Variants of a helical minibinder against an IS200/IS605 family transposase

The surface covered by the binder comprised two helical stretches and an adjoining strand of an IS200/IS605 family transposase from Bacteroidota, and it mixed aromatic, polar and charged side chains. The 64-residue minibinder lay across it with two helices. All structures and effects on binding described here were computational predictions, not measurements.

Target sequence: MKRNYIALHVHLIWTTKNKTPFLEAKYRYPLLEHIRETALLKGIKIRIVNGVEDHLHCLVSLHPTQSIADVMKSIKGESSRWINQQRWFGKDFEWQDGYGAISVSPQHFARTTQYIFNQEVHHASQNLEDELKIFEQFADEIE

Starting binder sequence: MLKELNGVIEDLEDVFFAMKKMEQRAGGGIARKFHKAKEKLRPILNTLFDLQAELEKEEARRNQ

Predicted complex (target, then binder):
Amino acid sequence: MKRNYIALHVHLIWTTKNKTPFLEAKYRYPLLEHIRETALLKGIKIRIVNGVEDHLHCLVSLHPTQSIADVMKSIKGESSRWINQQRWFGKDFEWQDGYGAISVSPQHFARTTQYIFNQEVHHASQNLEDELKIFEQFADEIE
Amino acid sequence: MLKELNGVIEDLEDVFFAMKKMEQRAGGGIARKFHKAKEKLRPILNTLFDLQAELEKEEARRNQ
């Protein structure tokens, strides 16, 4: 017997420290797999995570007991720890402080998923600052 | 139908990302063949995303 009906979807974006393009495909795809696997173990429902060399996008569906802040802390914390264990870059890897988050209505869920799936194609013709302007148009800055 | 379609899309995404991983591990001509196969899957997925978006809009209209 179900007691709650929840459709709370959030499009998340976060960048590497100083937008340094560390995440080449050979590093990025193992990282994406790790994020999906560890999020699943923590009960974070990721529909899709993808990105390019300097930032990632994630579409999550929130459980009623989860906050955006806790989800981002968990994903960024675990992934940075794991990346540093790989010793890929010869120095410590960091994510940039902060993230973007915009709600996604049920009727836009597929389009948002498609946008995230096609990140490499999108970035053949636009850059991170253009994407962040889209978030800035629709989001308030919150400390 | 929407739930079933979502499952099909997720399965094809998994295949796409698995091919991308194999592409990264492979070298030379084998990597190029994985890339070619993977990119043939992209338009199929985009068509299914379009269908999913259409069904989502229809579901929203019926619930008004």

Initially, binder Glu13, Phe16, Phe17, Leu45 and Phe49 surrounded target Phe117, while salt bridges reached target Glu33, Arg47 and Arg111. Each design was made from, and compared with, the best one so far, called the parent.

Design 1. With p.Asn6Trp and p.Leu45Lys, predicted affinity decreased sharply. In helix 1, binder Asn6 had only grazed target Arg47, whereas tryptophan lay against target Phe109, Ala110 and Thr113. In helix 2, Lys45 still met target Phe117, but placed a charge in a largely nonpolar cluster. Either mutation could have been responsible.

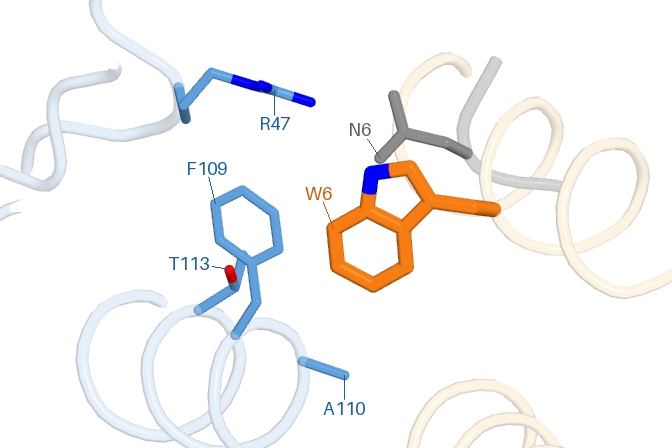
The p.Asn6Trp site, with the old side chain in gray, the new one in orange, and target Arg47, Phe109, Ala110 and Thr113 in blue. The close-ups each come from a single predicted structure, whose polar contacts are dashed; some don't hold up in repeat predictions, and the text doesn't count them.

Design 2. The pair p.Lys20Phe and p.Arg42Ala came out far behind in the prediction. Binder Lys20 had rested on target Tyr29, and binder Arg42 had hydrogen-bonded to target Asn118 and touched Val121. Alanine cannot make that side-chain bond, but the binder could not be placed reliably, so its new contacts were unknown.

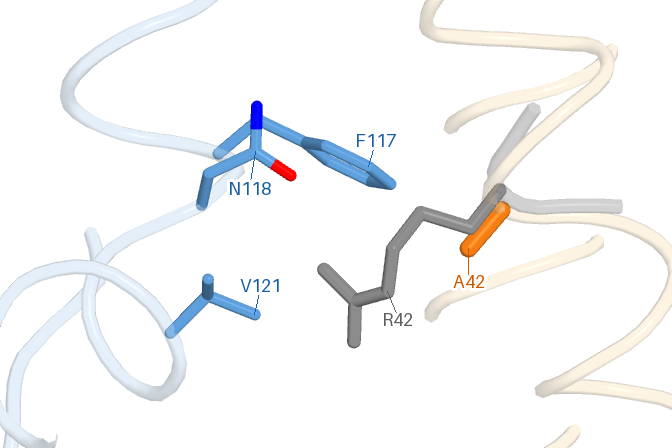
The p.Arg42Ala site with target Phe117, Asn118 and Val121.

Design 3. Combining p.Lys20Asn with p.Phe49Ser left predicted affinity about the same, and the parent was kept. Binder Asn20 still reached target Tyr29. In helix 2, Phe49 had covered target Thr113, Gln114 and Phe117, whereas serine met only Gln114. A new hydrogen bond from binder Asp50 to Gln114 may have offset part of the loss.

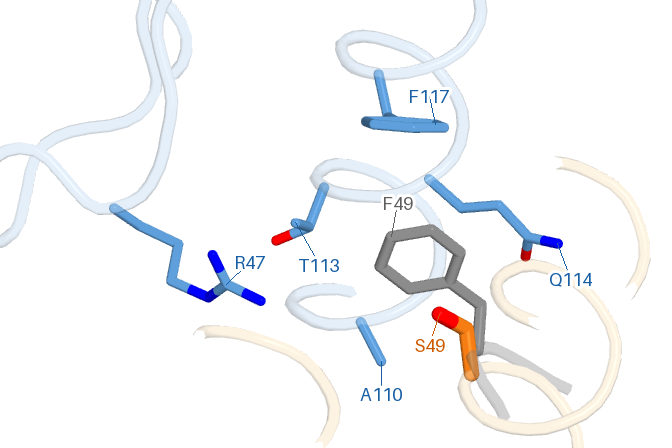
The p.Phe49Ser site with target Thr113, Gln114 and Phe117.

Design 4. On its own, p.Arg42Leu underperformed severely in silico, and no dependable binding geometry emerged. Leucine, like alanine, lacks arginine's reach and hydrogen-bond donors, which suggested that the link to target Asn118 helped to anchor helix 2.

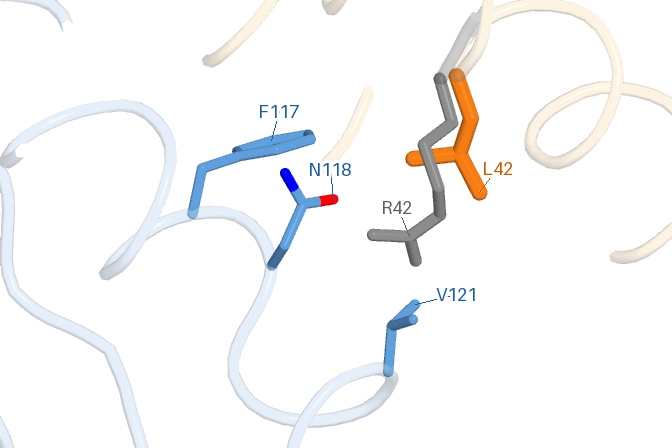
The p.Arg42Leu site with target Phe117, Asn118 and Val121.

Design 5. With p.Phe49Asn, the modelled interface deteriorated. Asparagine retained target Gln114 but lost Thr113 and Phe117, and nearby binder residues lost contacts with target Ala110 and Arg111. Loss of the ring was an incomplete explanation, since serine had been tolerated here alongside p.Lys20Asn.

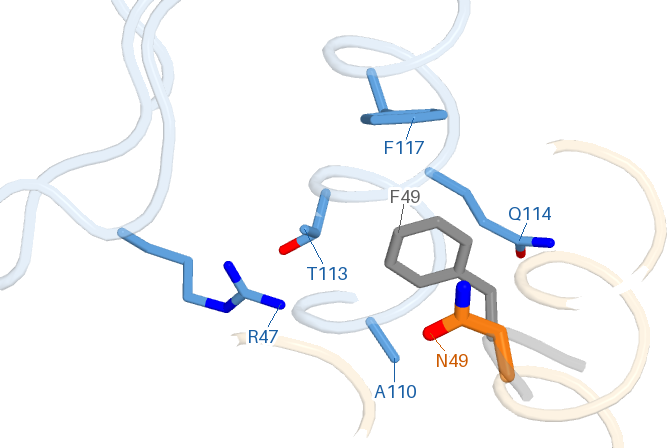
The p.Phe49Asn site with target Thr113, Gln114 and Phe117.

Design 6. The mutation p.Lys21Ile finished level with the parent in the prediction and was not adopted. This helix 1 position lost its salt bridge to target Glu33, still touched that residue, and gained target Tyr29. Nonpolar contact plausibly compensated for the missing charge pair.

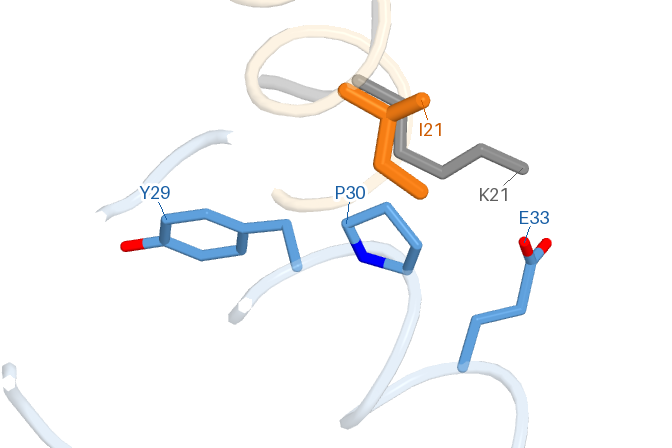
The p.Lys21Ile site with target Tyr29, Pro30 and Glu33.

Design 7. After p.Lys20Tyr, predicted affinity decreased. Tyrosine kept lysine's contact with target Tyr29, added Ala25, and hydrogen-bonded to target Arg28 and Glu120. Farther along helix 1, however, binder Glu10 lost its hold on target Arg47. The richer local contacts brought no net benefit.

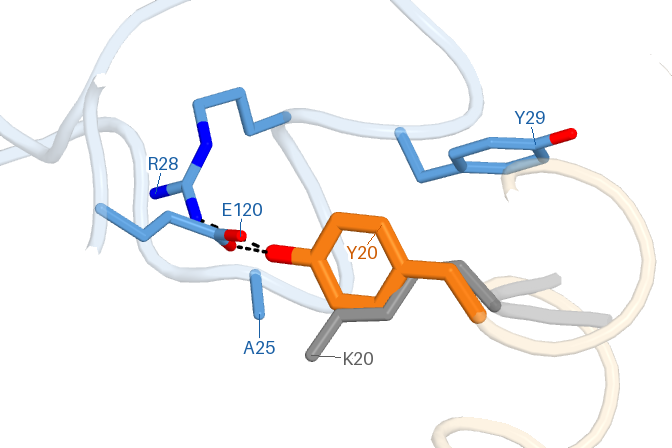
The p.Lys20Tyr site with target Ala25, Arg28, Tyr29 and Glu120.

Design 8. The mutation p.Glu10Asp came out behind in the prediction. Aspartate preserved the salt bridge to target Arg47 but no longer lay against it, and binder Glu13 lost target Phe117. Glutamate's extra methylene apparently contributed something beyond charge.

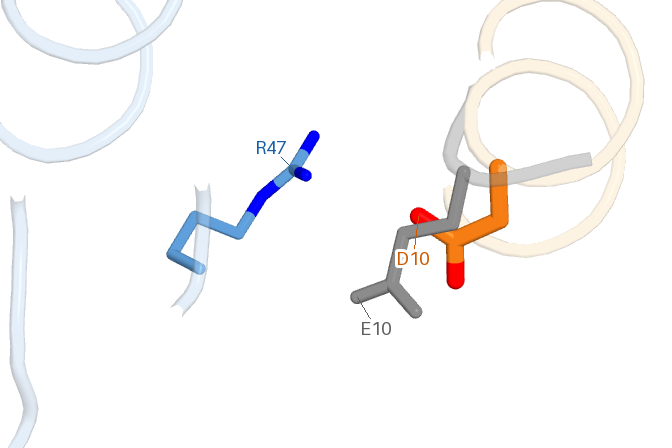
The p.Glu10Asp site with target Arg47.

Design 9. The design carrying p.Asp50Trp underperformed in silico. Binder Asp50 had formed a salt bridge with target Arg111, whereas tryptophan found no stable partner. Binder Ala53 also lost Arg111, and binder Glu10 lost target Arg47, so the bulky ring may have disturbed how the helices sat.

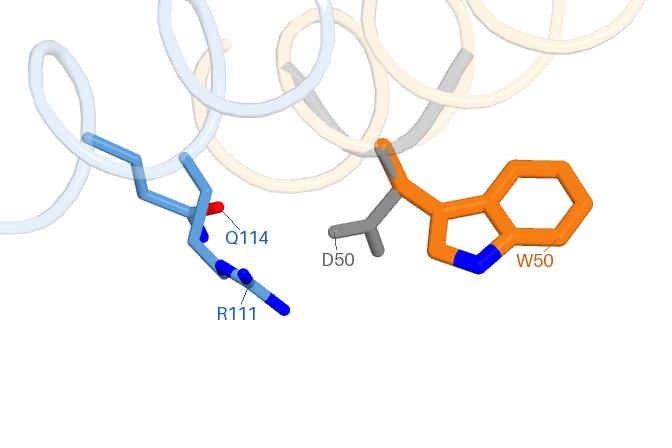
The p.Asp50Trp site with target Arg111 and Gln114.

Design 10. With p.Glu13Met, the modelled interface improved, and this design became the parent. In helix 1, glutamate had paired with target Arg47 and touched Phe117. Methionine gave up the salt bridge but fitted against target Arg47, Thr113 and Phe117, suggesting that a flexible nonpolar chain better suited this edge of the aromatic cluster. Binder Gln52 also gained a hydrogen bond to Arg47.

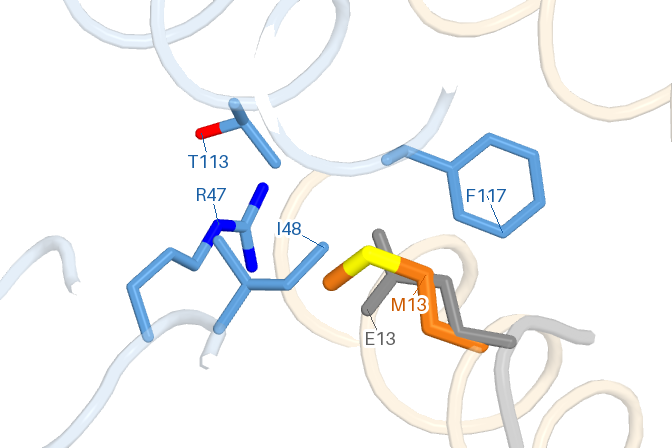
The p.Glu13Met site with target Arg47, Ile48, Thr113 and Phe117.

Design 11. On the Met13 parent, p.Lys20Tyr again lowered predicted affinity. Contact with target Tyr29 persisted, but a hydrogen bond replaced the salt bridge that lysine made to target Glu120 in this parent. Binder Gln24 also lost target Lys26. In both backgrounds, accommodating the ring seemed to cost contacts elsewhere on helix 1.

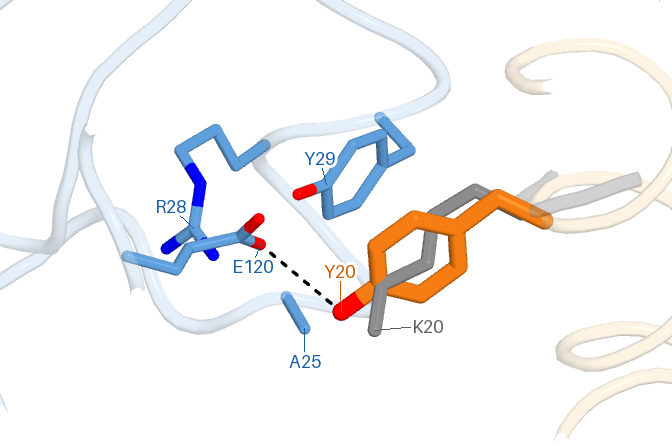
The p.Lys20Tyr site with target Ala25, Arg28, Tyr29 and Glu120.

Design 12. Introducing p.Asp50Gly made little difference to predicted affinity, and the parent stood. Glycine only brushed target Arg111, so the salt bridge appeared dispensable. The result with tryptophan therefore probably reflected added bulk more than lost charge.

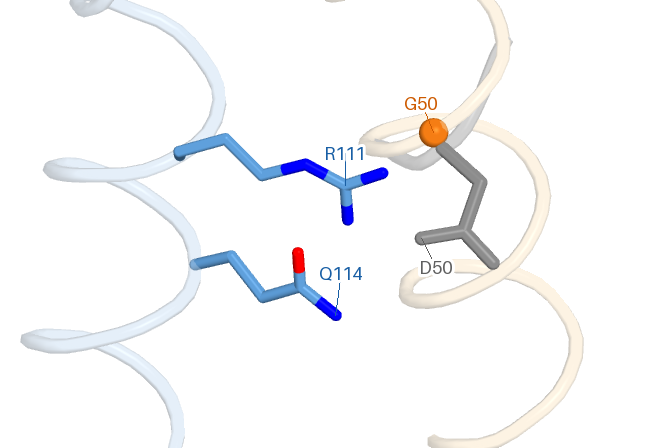
The p.Asp50Gly site with target Arg111 and Gln114.

Design 13. Together, p.Glu10Trp and p.Gln52Tyr made the modelled interface deteriorate markedly. Binder Trp10 lay on target Arg47 and Thr113 without the former salt bridge, while binder Tyr52 kept target Ala110 but lost the hydrogen bond to Arg47. Binder Met13 also lost that arginine. The rings may have crowded this area, although their effects were not separated.

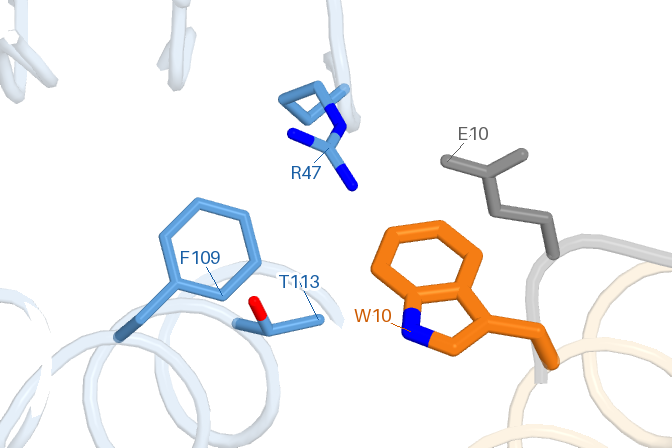
The p.Glu10Trp site with target Arg47, Phe109 and Thr113.

Design 14. The mutation p.Gln52Ala came out far ahead in the prediction and was carried forward with Met13. In helix 2, glutamine had hydrogen-bonded to target Arg47 and pressed against Ala110, which alanine scarcely reached. Binder Met13 shifted from target Arg47 to Ile48, and binder Gln24 gained target Tyr29 and a hydrogen bond to the Ala25 backbone. A small, helix-favoring residue may have let the binder settle more comfortably.

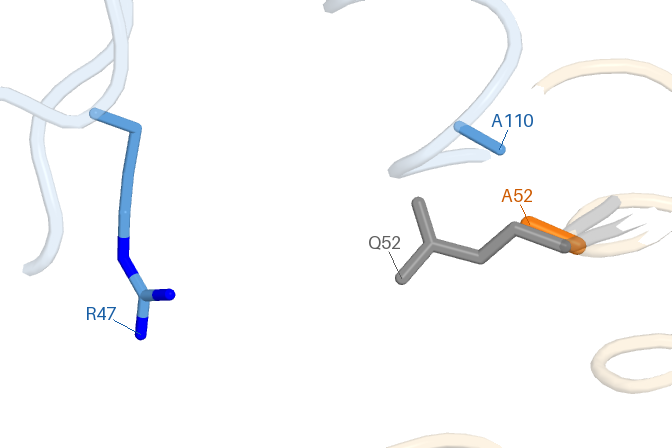
The p.Gln52Ala site with target Arg47 and Ala110.

Design 15. With p.Ala52Leu, predicted affinity decreased. Leucine restored fuller contact with target Ala110, but the contacts just gained by binder Met13 and Gln24 disappeared. Because leucine is also nonpolar and helix-favoring, alanine's advantage most likely lay in its size.

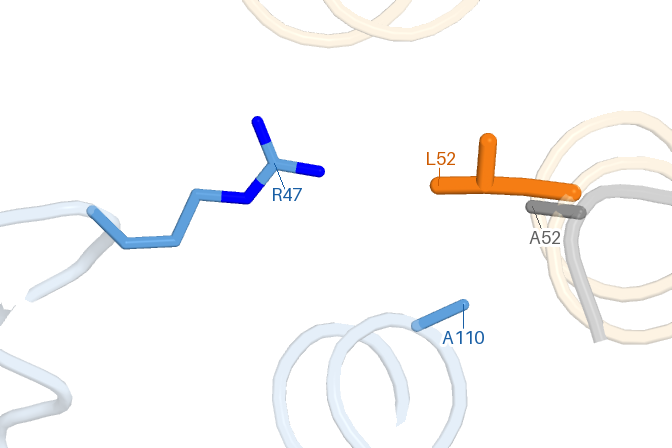
The p.Ala52Leu site with target Arg47 and Ala110.

Design 16. The combination of p.Asp50Ile and p.Ala52Arg underperformed by a wide margin in silico. Binder Ile50 lost the salt bridge to target Arg111 and made no lasting contact. Binder Arg52 reached target Phe109 but brought its positive charge close to target Arg47. Repulsion and bulk were plausible causes, though neither mutation was tested alone.

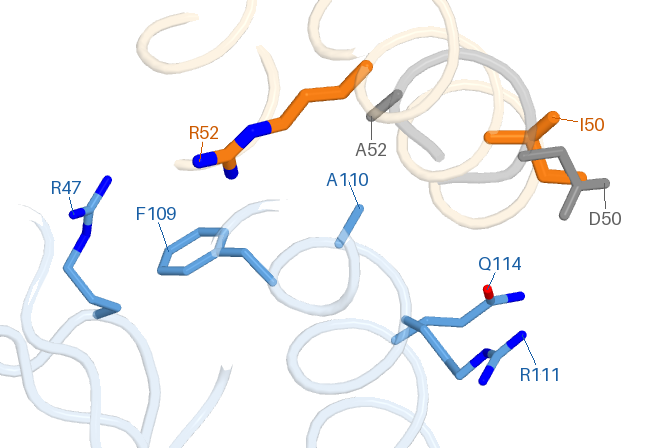
The p.Ala52Arg and p.Asp50Ile sites with target Arg47, Phe109, Ala110 and Arg111.

Design 17. The combination of p.Lys21Arg and p.Lys38Ala outperformed the parent in silico, and both were retained. Binder Arg21 kept the salt bridge to target Glu33 and added Tyr29, uniting contacts that lysine and isoleucine had offered separately. Binder position 38 had no persistent target contact before or after, while binder Asn6 and Met13 regained target Arg47. Arginine offered the more visible explanation, but the gain belonged to the pair.

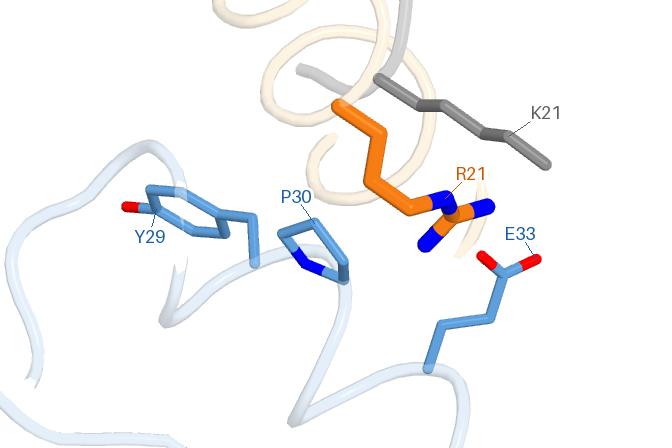
The p.Lys21Arg site with target Tyr29, Pro30 and Glu33.

Design 17 was the best overall. It carried p.Glu13Met, p.Lys21Arg, p.Lys38Ala and p.Gln52Ala, came out far ahead of the start in the prediction, and had a confidently modelled interface.

Final binder sequence: MLKELNGVIEDLMDVFFAMKRMEQRAGGGIARKFHKAAEKLRPILNTLFDLAAELEKEEARRNQ

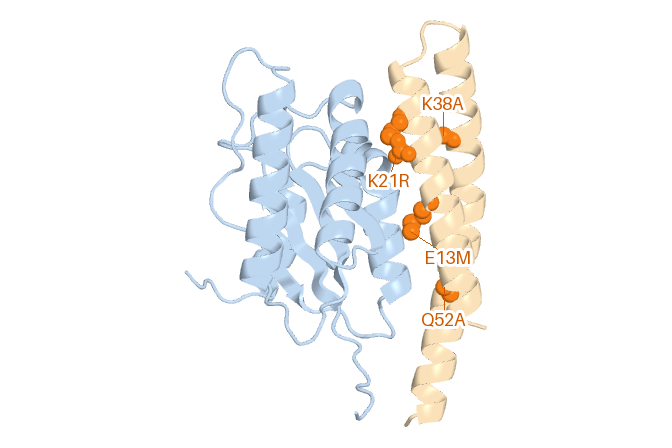
The final complex, with the target in pale blue, the binder in pale orange, and side chains that differ from the start as orange spheres.

Overall, the predictions favored a nonpolar cluster around target Phe117, formed by binder Met13, Phe16, Phe17, Leu45 and Phe49, although positions 16 and 17 were never varied. The clearest gains came from flexible, nonpolar methionine at binder position 13 and small alanine at 52. Around this core, the predictions favored long charged side chains on the binder: Arg42 facing target Asn118, Glu10 near target Arg47, and Arg21, tested only with Ala38, spanning target Tyr29 and Glu33. They disfavored replacing binder Arg42, shortening Glu10, and placing tyrosine at 20, asparagine at 49, tryptophan at 50 or larger side chains at 52. On this surface, a side chain that fitted the available space appeared to matter more for predicted affinity than one that added local contacts.